# Side-chain swaps in a nanobody against a ROK family protein

The target, a ROK family protein from Lactobacillus amylolyticus: MIVIFMKTDYLAIDVGGTNIKYGILDHSGILLFNDKVPSNCHCLDEFYQILDKIIRLNLKRIKGIAVSVPGKVDVRTGTVYFGGALPFLNGATIKKILENKYHILVGVENDGKSAALAELWLRITK

The starting binder, a 117-residue nanobody: QVQLVESGGGLVQPGGSLRLSCAASRSVSSFNSVGWYRQAPGKERESVASHFKDVDPTYADSVKGRFTISRDNAKNTVYLQMNSLKPEDTAVYYCTTFTYTEARESWGQGTQVTVSS

This is the structural model for those sequences.
């Protein structure tokens, strides 16, 4: 019998100008854990480094990532066309970058709580 | 198009040190991030070190304080200094690079590190 590790959870990341909040949701959309770190980032490299730390800690348990950012996002492509409080996000292809780097499904949303987006992911992908 | 060639692996006793090198076919300053992964027999590949341009590197908890990633832009080389090696560090080590414009990782073929008493 083969024991298979099942990735069943989702990572929700809510990017704000002051803090980046994140949480782990189970397959039913129940929040299992949350925390926050300062958004102390002034360029894409610093932004992706913060996300990298959050993502790598959870990568073995998650099957998808939901990201909400300030400003305006083309939700179809996951590209930021207006970064709002984080102007260095203008033109960033967040969905493509994260999917290609971590090999995991990523959704990107304009605003609101990324927990709500992750809950929608759970319902759609189930 | 990016070619990465790792070297410096080998057999070492516990407590020993090795320095891995990764020669790149493109300027290392052109990469948005560089990193080292490892894969032990029968295990999934795991990140050991990551270095985004212009920020401090990060490390897996299992190697913090023992491993150091660095870049040498003049030599187009990425390094992993591995100190206080343990048997659980035995793995094939891979150099990786990432660029935002291509949204793509590049990987070397790997170099074997064996830590055995």
């Amino acid at each position: 019998m083969i024991v298979i590790f099942m990735k069943t959870d989702y990572l929700a990341i809510d990017v704000g100008g002051t803090n980046i909040k994140y949480g782990i949701l189970d397959h039913s959309g129940i929040l299992l854990f949350n925390d926050k770190v300062p958004s102390n980032c002034h360029c894409l490299d610093e932004f992706y480094q913060i996300l990298d730390k959050i993502i790598r800690l959870n990568l073995k348990r998650i099957k998808g990532i939901a990201v909400s950012v300030p400003g305006k996002v083309d939700v179809r492509t996951g590209t930021v066309y207006f970064g709002g409080a984080l102007p260095f996000l203008n033109g960033a292809t967040i969905k493509k970058i994260l999917e290609n780097k971590y090999h995991i499904l990523v959704g990107v949303e304009n605003d609101g709580k990324s927990a709500a987006l992750a809950e929608l992911w759970l319902r759609i992908t189930k | 198009q990016v070619q990465l060639v790792e070297s410096g692996g080998g057999l070492v006793q516990p407590g020993g040190s090795l320095r891995l090198s990764c020669a790149a076919s493109r300027s290392v300053s052109s990469f948005n991030s560089v990193g080292w992964y490892r894969q032990a027999p029968g295990k999934e590949r795991e990140s050991v070190a990551s270095h985004f341009k212009d920020v401090d590197p990060t490390y897996a908890d299992s190697v913090k304080g023992r491993f150091t990633i660095s870049r040498d832009n003049a030599k187009n080389t990425v390094y992993l200094q591995m100190n206080s090696l343990k048997p659980e560090d035995t793995a094939v080590y891979y150099c990786t690079t990432f660029t935002y414009t291509e949204a793509r990782e590049s990987w070397g073929q790997g170099t074997q590190v064996t830590v055995s008493s």

The site is mostly helical. One target stretch presents Asp45, Glu46, Tyr48, Gln49, Asp52 and Arg56, and another presents Lys96, Ile97, Asn100 and Lys101, followed by His103 in a loop.

All structures and outcomes here are computed, and none comes from experiment. Numbering runs sequentially along each chain, without an antibody scheme. Every swap is made in the binder, and each trial is compared with the parent, the best design so far.

## Tyrosine in place of Phe52

Phe52, in the binder's CDR2 loop, lies against target Tyr48, Gln49, Asp52 and Lys101. What does adding a hydroxyl do?

Predicted affinity falls, and the variant has no reliable pose. The hydroxyl may be hard to accommodate among these neighbors.

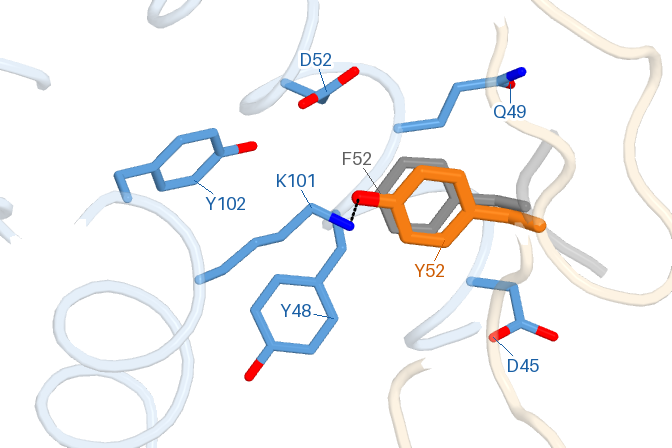
Tyrosine (orange) in place of Phe52 (gray), with target residues including Tyr48, Asp52 and Lys101 in blue. Here and below, any dashes link polar atoms that lie close in one sampled model; the text goes by what most predictions agree on, which may be fewer bonds.

## Glycine in place of Val55

Val55 in CDR2 rests on target Asp45, Glu46 and Gln49. What happens without its side chain?

The modelled interface deteriorates sharply, and no clear pose emerges. Glycine probably sacrifices packing and loosens the loop.

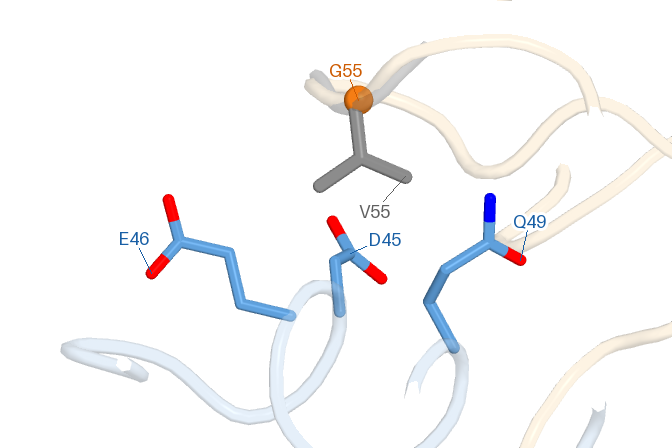
Glycine in place of Val55, overlaid near target Asp45, Glu46 and Gln49.

## Tryptophan in place of Tyr100

Tyr100 in CDR3 hydrogen-bonds to target Asp45 and leans on Tyr48 and Ile97. How does a larger ring fare?

It is strongly disfavored by the calculation, which cannot place the binder reliably. Tryptophan lacks the hydroxyl that likely serves Asp45, and may also be too bulky.

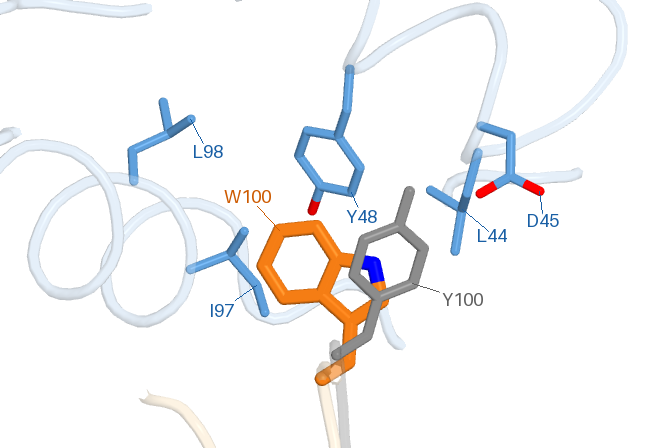
Tryptophan in place of Tyr100, overlaid near target Asp45, Tyr48 and Ile97.

## Tyrosine in place of Ser33, glutamine in place of Arg104

Ser33 in CDR1 hydrogen-bonds to target Lys101, while Arg104 in CDR3 has no lasting contact. What follows from changing both?

Predicted affinity rises greatly, and both swaps enter the parent. Tyr33 both hydrogen-bonds to and lies against target Lys101, and Gln104 grazes target Asn100. Binder Phe52 and Asp54 gain contacts with target Asp45, though binder Ala103 loses its packing against Asn100. The ring plausibly covers the lysine's hydrocarbon stem, but this trial cannot divide the credit.

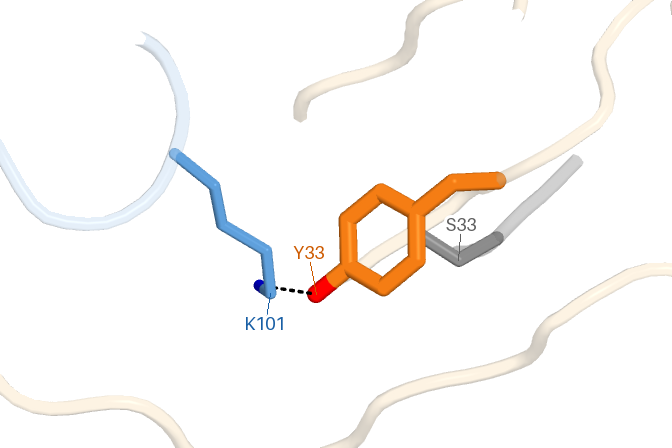
Tyrosine in place of Ser33, beside target Lys101.

## Glutamine in place of Glu105

In this parent, Glu105 in CDR3 only brushes target Asn100, Lys101 and His103. Does its charge matter?

Neutralizing it is predicted to impair binding severely, leaving the pose uncertain. Such light contacts do not explain the loss, although longer-range attraction to the target's lysines might.

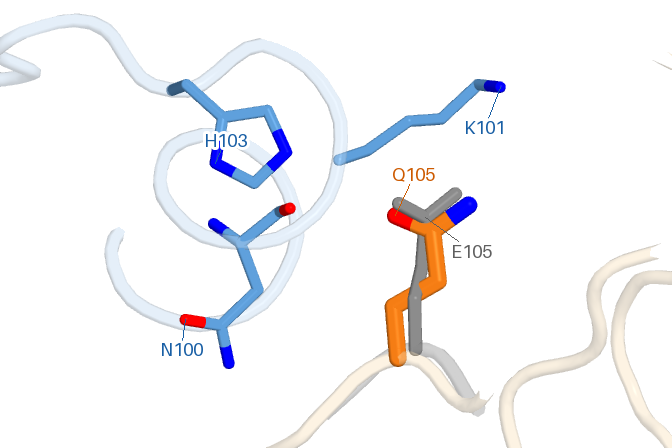
Glutamine in place of Glu105, overlaid near target Asn100, Lys101 and His103.

## Proline in place of Tyr33

Tyr33 meets target Lys101 through packing and a hydrogen bond. What does proline do here?

It is expected to reduce affinity greatly, and yields no dependable pose. Proline probably cannot reach the lysine as tyrosine does, and may distort the backbone.

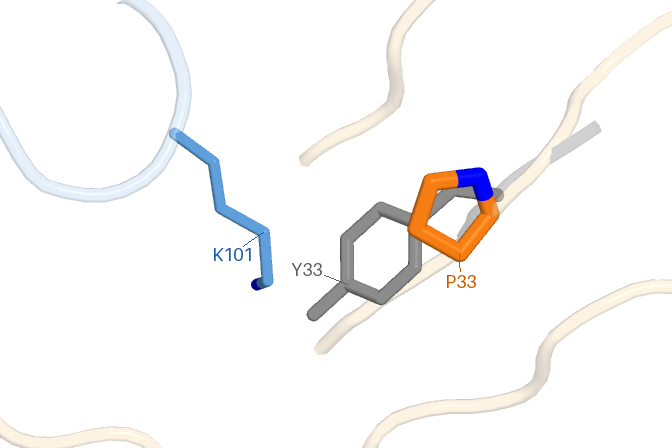
Proline in place of Tyr33, overlaid near target Lys101.

## Leucine in place of Thr99, valine in place of Ala103

In CDR3, Thr99 skims target Ile97, while Ala103 sits against target Lys96 and Ile97 and makes a backbone hydrogen bond to Asn100. What comes of more hydrophobic bulk?

Predicted affinity falls steeply, with no settled pose. Crowding is a reasonable guess, though either swap could be responsible.

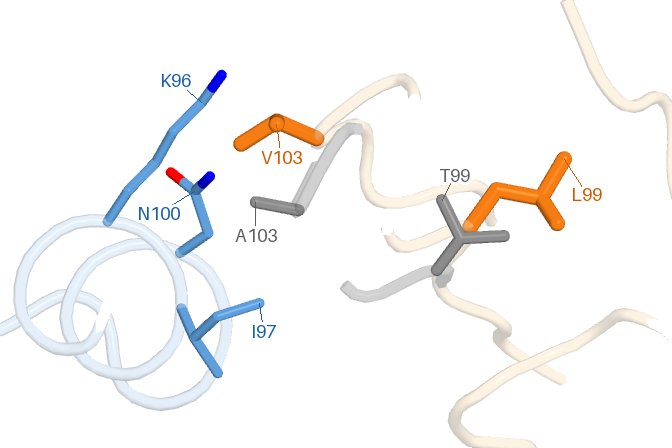
Leucine in place of Thr99 and valine in place of Ala103, overlaid near target Lys96, Ile97 and Asn100.

## Alanine in place of Val55

Val55 still contacts target Asp45, Glu46 and Gln49. What if it shrinks to a methyl group?

The modelled interface improves greatly, and Ala55 joins Tyr33 and Gln104 in the parent. Alanine keeps the same partners, and binder Phe98 and Ala103 gain packing against target Asn100. The hydrogen bonds from binder Tyr33 to target Lys101 and from binder Asp56 to target Gln49 disappear. A methyl may fit this polar patch more easily than valine, while supplying packing and restraint that glycine lacks.

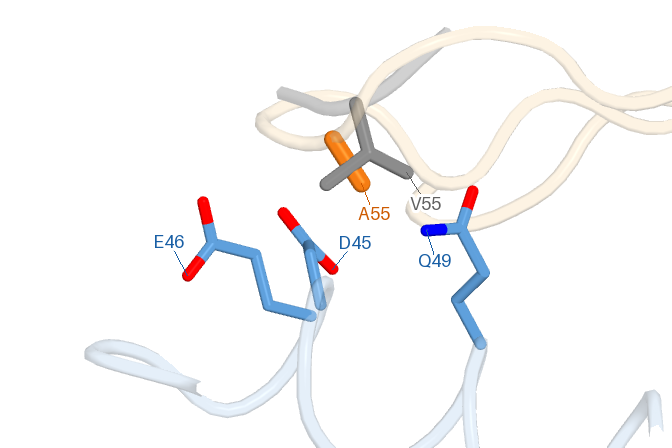
Alanine in place of Val55, beside target Asp45, Glu46 and Gln49.

## Tyrosine in place of Phe52, threonine in place of Glu102

Phe52 now touches target Asp45 as well as its earlier partners, and Glu102 in CDR3 grazes target Lys96. How does this pair of swaps fare?

It is heavily disfavored by the calculation, and the pose is unresolved. The hydroxyl is again suspect, but lost attraction to Lys96 could contribute.

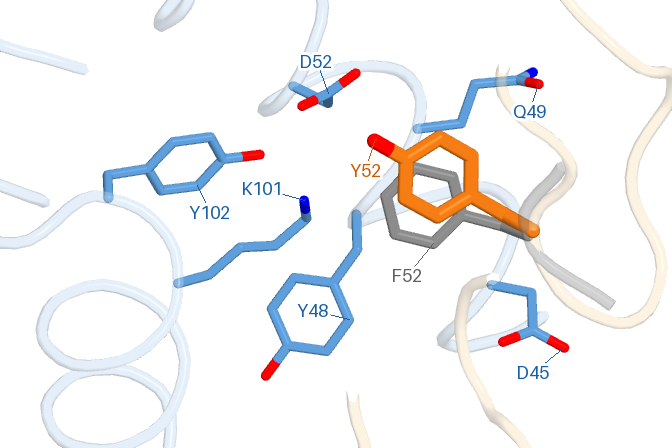
Tyrosine in place of Phe52, overlaid near target Asp45, Tyr48, Asp52 and Lys101.

## Leucine in place of Phe52

Phe52 spans target Asp45, Tyr48, Gln49, Asp52 and Lys101. What happens with an aliphatic side chain?

Predicted affinity drops far below the parent's, without a trustworthy pose. Hydrophobicity alone seems insufficient, perhaps because a flat ring better bridges the two target stretches.

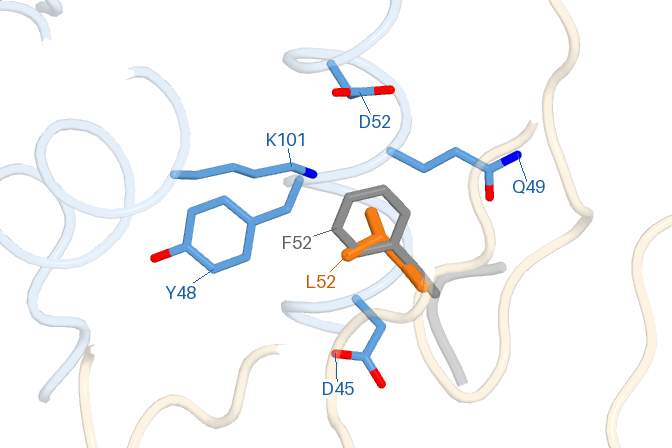
Leucine in place of Phe52, among target Asp45, Tyr48, Gln49, Asp52 and Lys101.

## Arginine in place of Asn32, asparagine in place of Asp54

Asn32 in CDR1 scarcely reaches target Asp45. Asp54 in CDR2 presses against that same acid, like charge to like, and makes a backbone hydrogen bond with it. What does a more positive surface achieve?

The pair is predicted to impair binding greatly. Arg32 does form a salt bridge with target Asp45 and meets Tyr48, and Asn54 adds a hydrogen bond to Asp45. Binder Tyr33, Tyr37 and Ser50 gain hydrogen bonds too. However, binder Ala55, Phe98 and Tyr100 lose packing against target Asp45, Asn100 and Tyr48, respectively. That packing may be worth more than the new polar contacts.

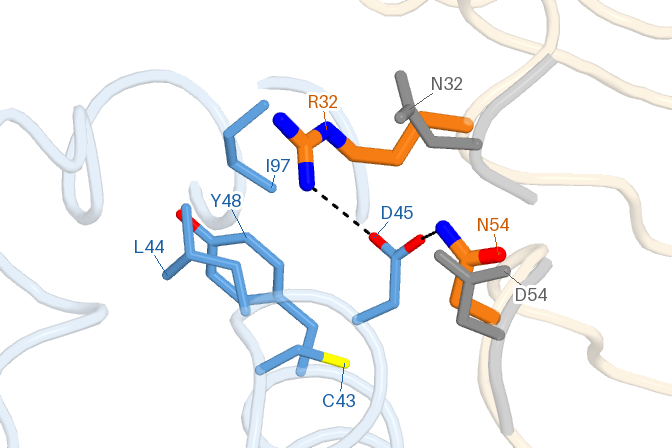
Arginine in place of Asn32 and asparagine in place of Asp54, near target Asp45 and Tyr48.

## Glycine in place of Ser50, glutamate in place of Lys53

In the binder's CDR2, Ser50 lightly touches target Asp52 and Arg56, and Lys53 brushes target Asp45. What results from swapping both?

The modelled interface deteriorates badly, with no clear placement. Glutamate may repel Asp45, or glycine may slacken the backbone.

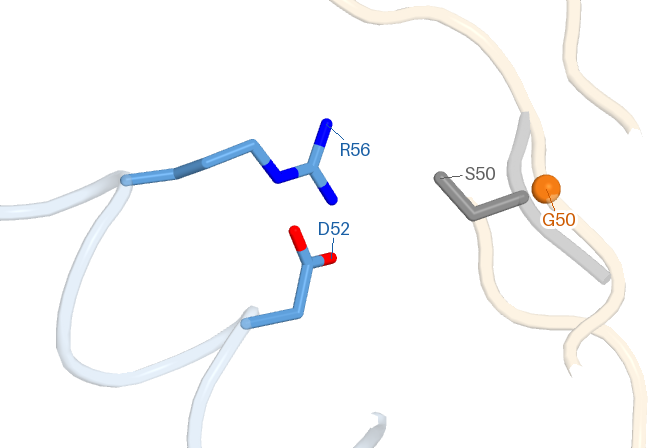
Glycine in place of Ser50, overlaid near target Asp52 and Arg56.

## Serine in place of Tyr33

Tyr33 now rests on target Lys101 without a hydrogen bond. What does restoring the original serine do?

Predicted affinity falls sharply, and Ser33 hardly reaches the lysine. Because binder Gln104 stays, this trial isolates the value of Tyr33, which probably lies in its packing.

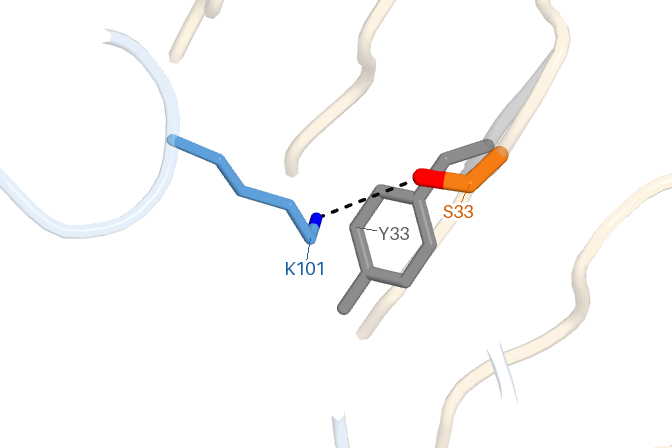
Serine in place of Tyr33, beside target Lys101.

## Phenylalanine in place of Asn32

Asn32 makes only glancing contact with target Asp45. How is an aromatic ring received?

It is expected to reduce affinity greatly, and no firm pose is found. A large nonpolar group may be ill suited beside the carboxylate.

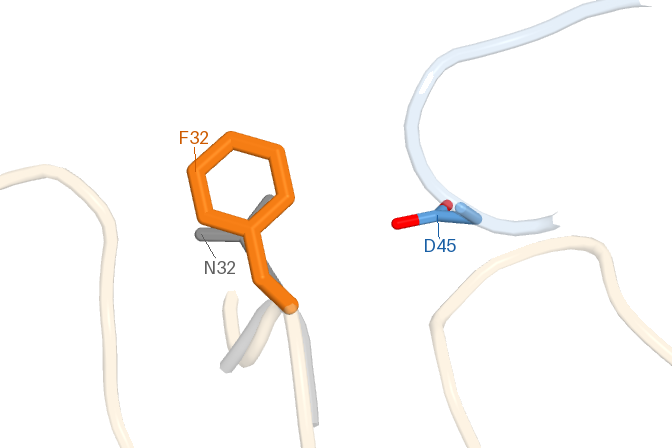
Phenylalanine in place of Asn32, overlaid near target Asp45.

## Tyrosine in place of Phe52, alongside Ala55

Phe52 contacts target Asp45, Tyr48, Gln49, Asp52 and Lys101. How does tyrosine alone fare in the current parent?

It is strongly disfavored by the calculation, with an uncertain pose. The hydroxyl is thus costly even with binder Glu102 intact, possibly for lack of room.

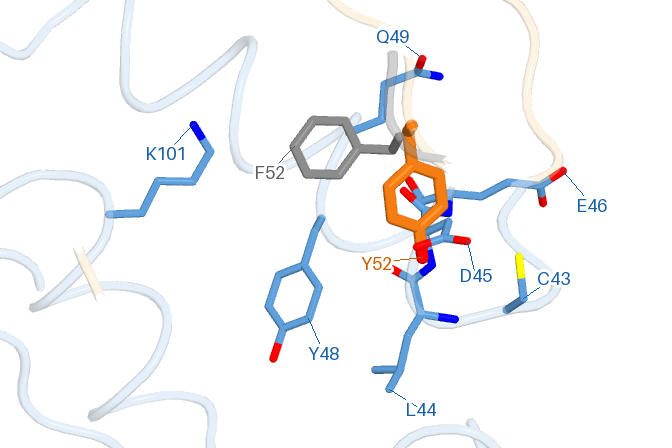
Tyrosine in place of Phe52, overlaid near target Asp45, Tyr48, Gln49 and Lys101.

## Serine in place of Phe52

The same ring reaches from target Tyr48 to Lys101. What about a small polar replacement?

Predicted affinity falls a long way, and the binder cannot be placed with confidence. Serine presumably leaves the ring's space unfilled.

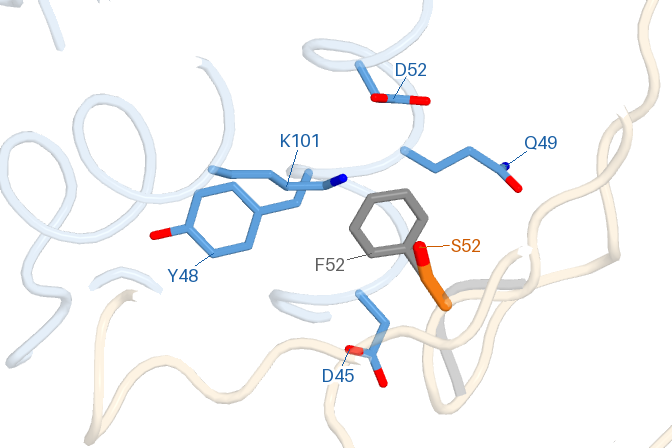
Serine in place of Phe52, overlaid near target Tyr48, Gln49, Asp52 and Lys101.

## Phenylalanine in place of Ala55, tyrosine in place of Phe98

Ala55 nestles against target Asp45, Glu46 and Gln49, while Phe98 in CDR3 covers target Ile97, Asn100 and Lys101. What happens when both grow?

The modelled interface deteriorates severely, leaving no convincing pose. Crowding at position 55 would fit alanine's advantage over valine, but the hydroxyl at 98 may share the blame.

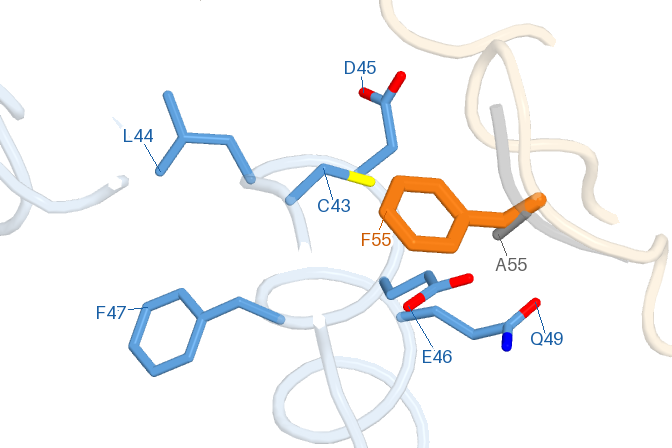
Phenylalanine in place of Ala55, overlaid near target Asp45, Glu46 and Gln49.

## The resulting design

The best design carries Tyr33, Ala55 and Gln104: QVQLVESGGGLVQPGGSLRLSCAASRSVSSFNYVGWYRQAPGKERESVASHFKDADPTYADSVKGRFTISRDNAKNTVYLQMNSLKPEDTAVYYCTTFTYTEAQESWGQGTQVTVSS

Its interface is confidently modelled, and it is predicted to bind far better than the starting nanobody.

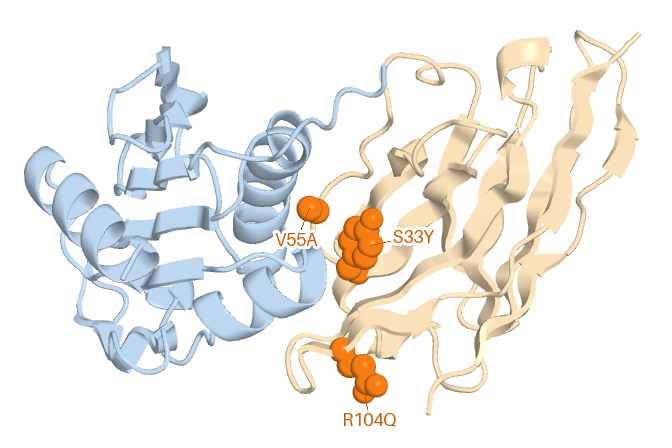
The whole complex, with the target pale blue, the binder pale orange and the changed side chains as orange spheres.

## What this target wants from a binder

The predictions favor aromatic packing: binder Phe52 between target Tyr48 and Lys101, Tyr33 against Lys101, and Tyr100 against target Leu44, Tyr48 and Ile97 with a hydrogen bond to Asp45. At binder position 55 they favor alanine, small but still able to pack. At 105 they prefer glutamate, which hydrogen-bonds to target His103 in the final model.

Binder Phe98 and Ala103 cover target Ile97 and Asn100, though neither is tested alone. Binder Ser47, Asp54 and Thr58 add contacts with target Arg56, Asp45 and Lys53, respectively.

The calculations argue against tyrosine, leucine or serine at binder position 52, serine or proline at 33, glycine at 55, tryptophan at 100 and phenylalanine at 32. They also suggest caution about matching the charge of target Asp45 when doing so costs packing elsewhere.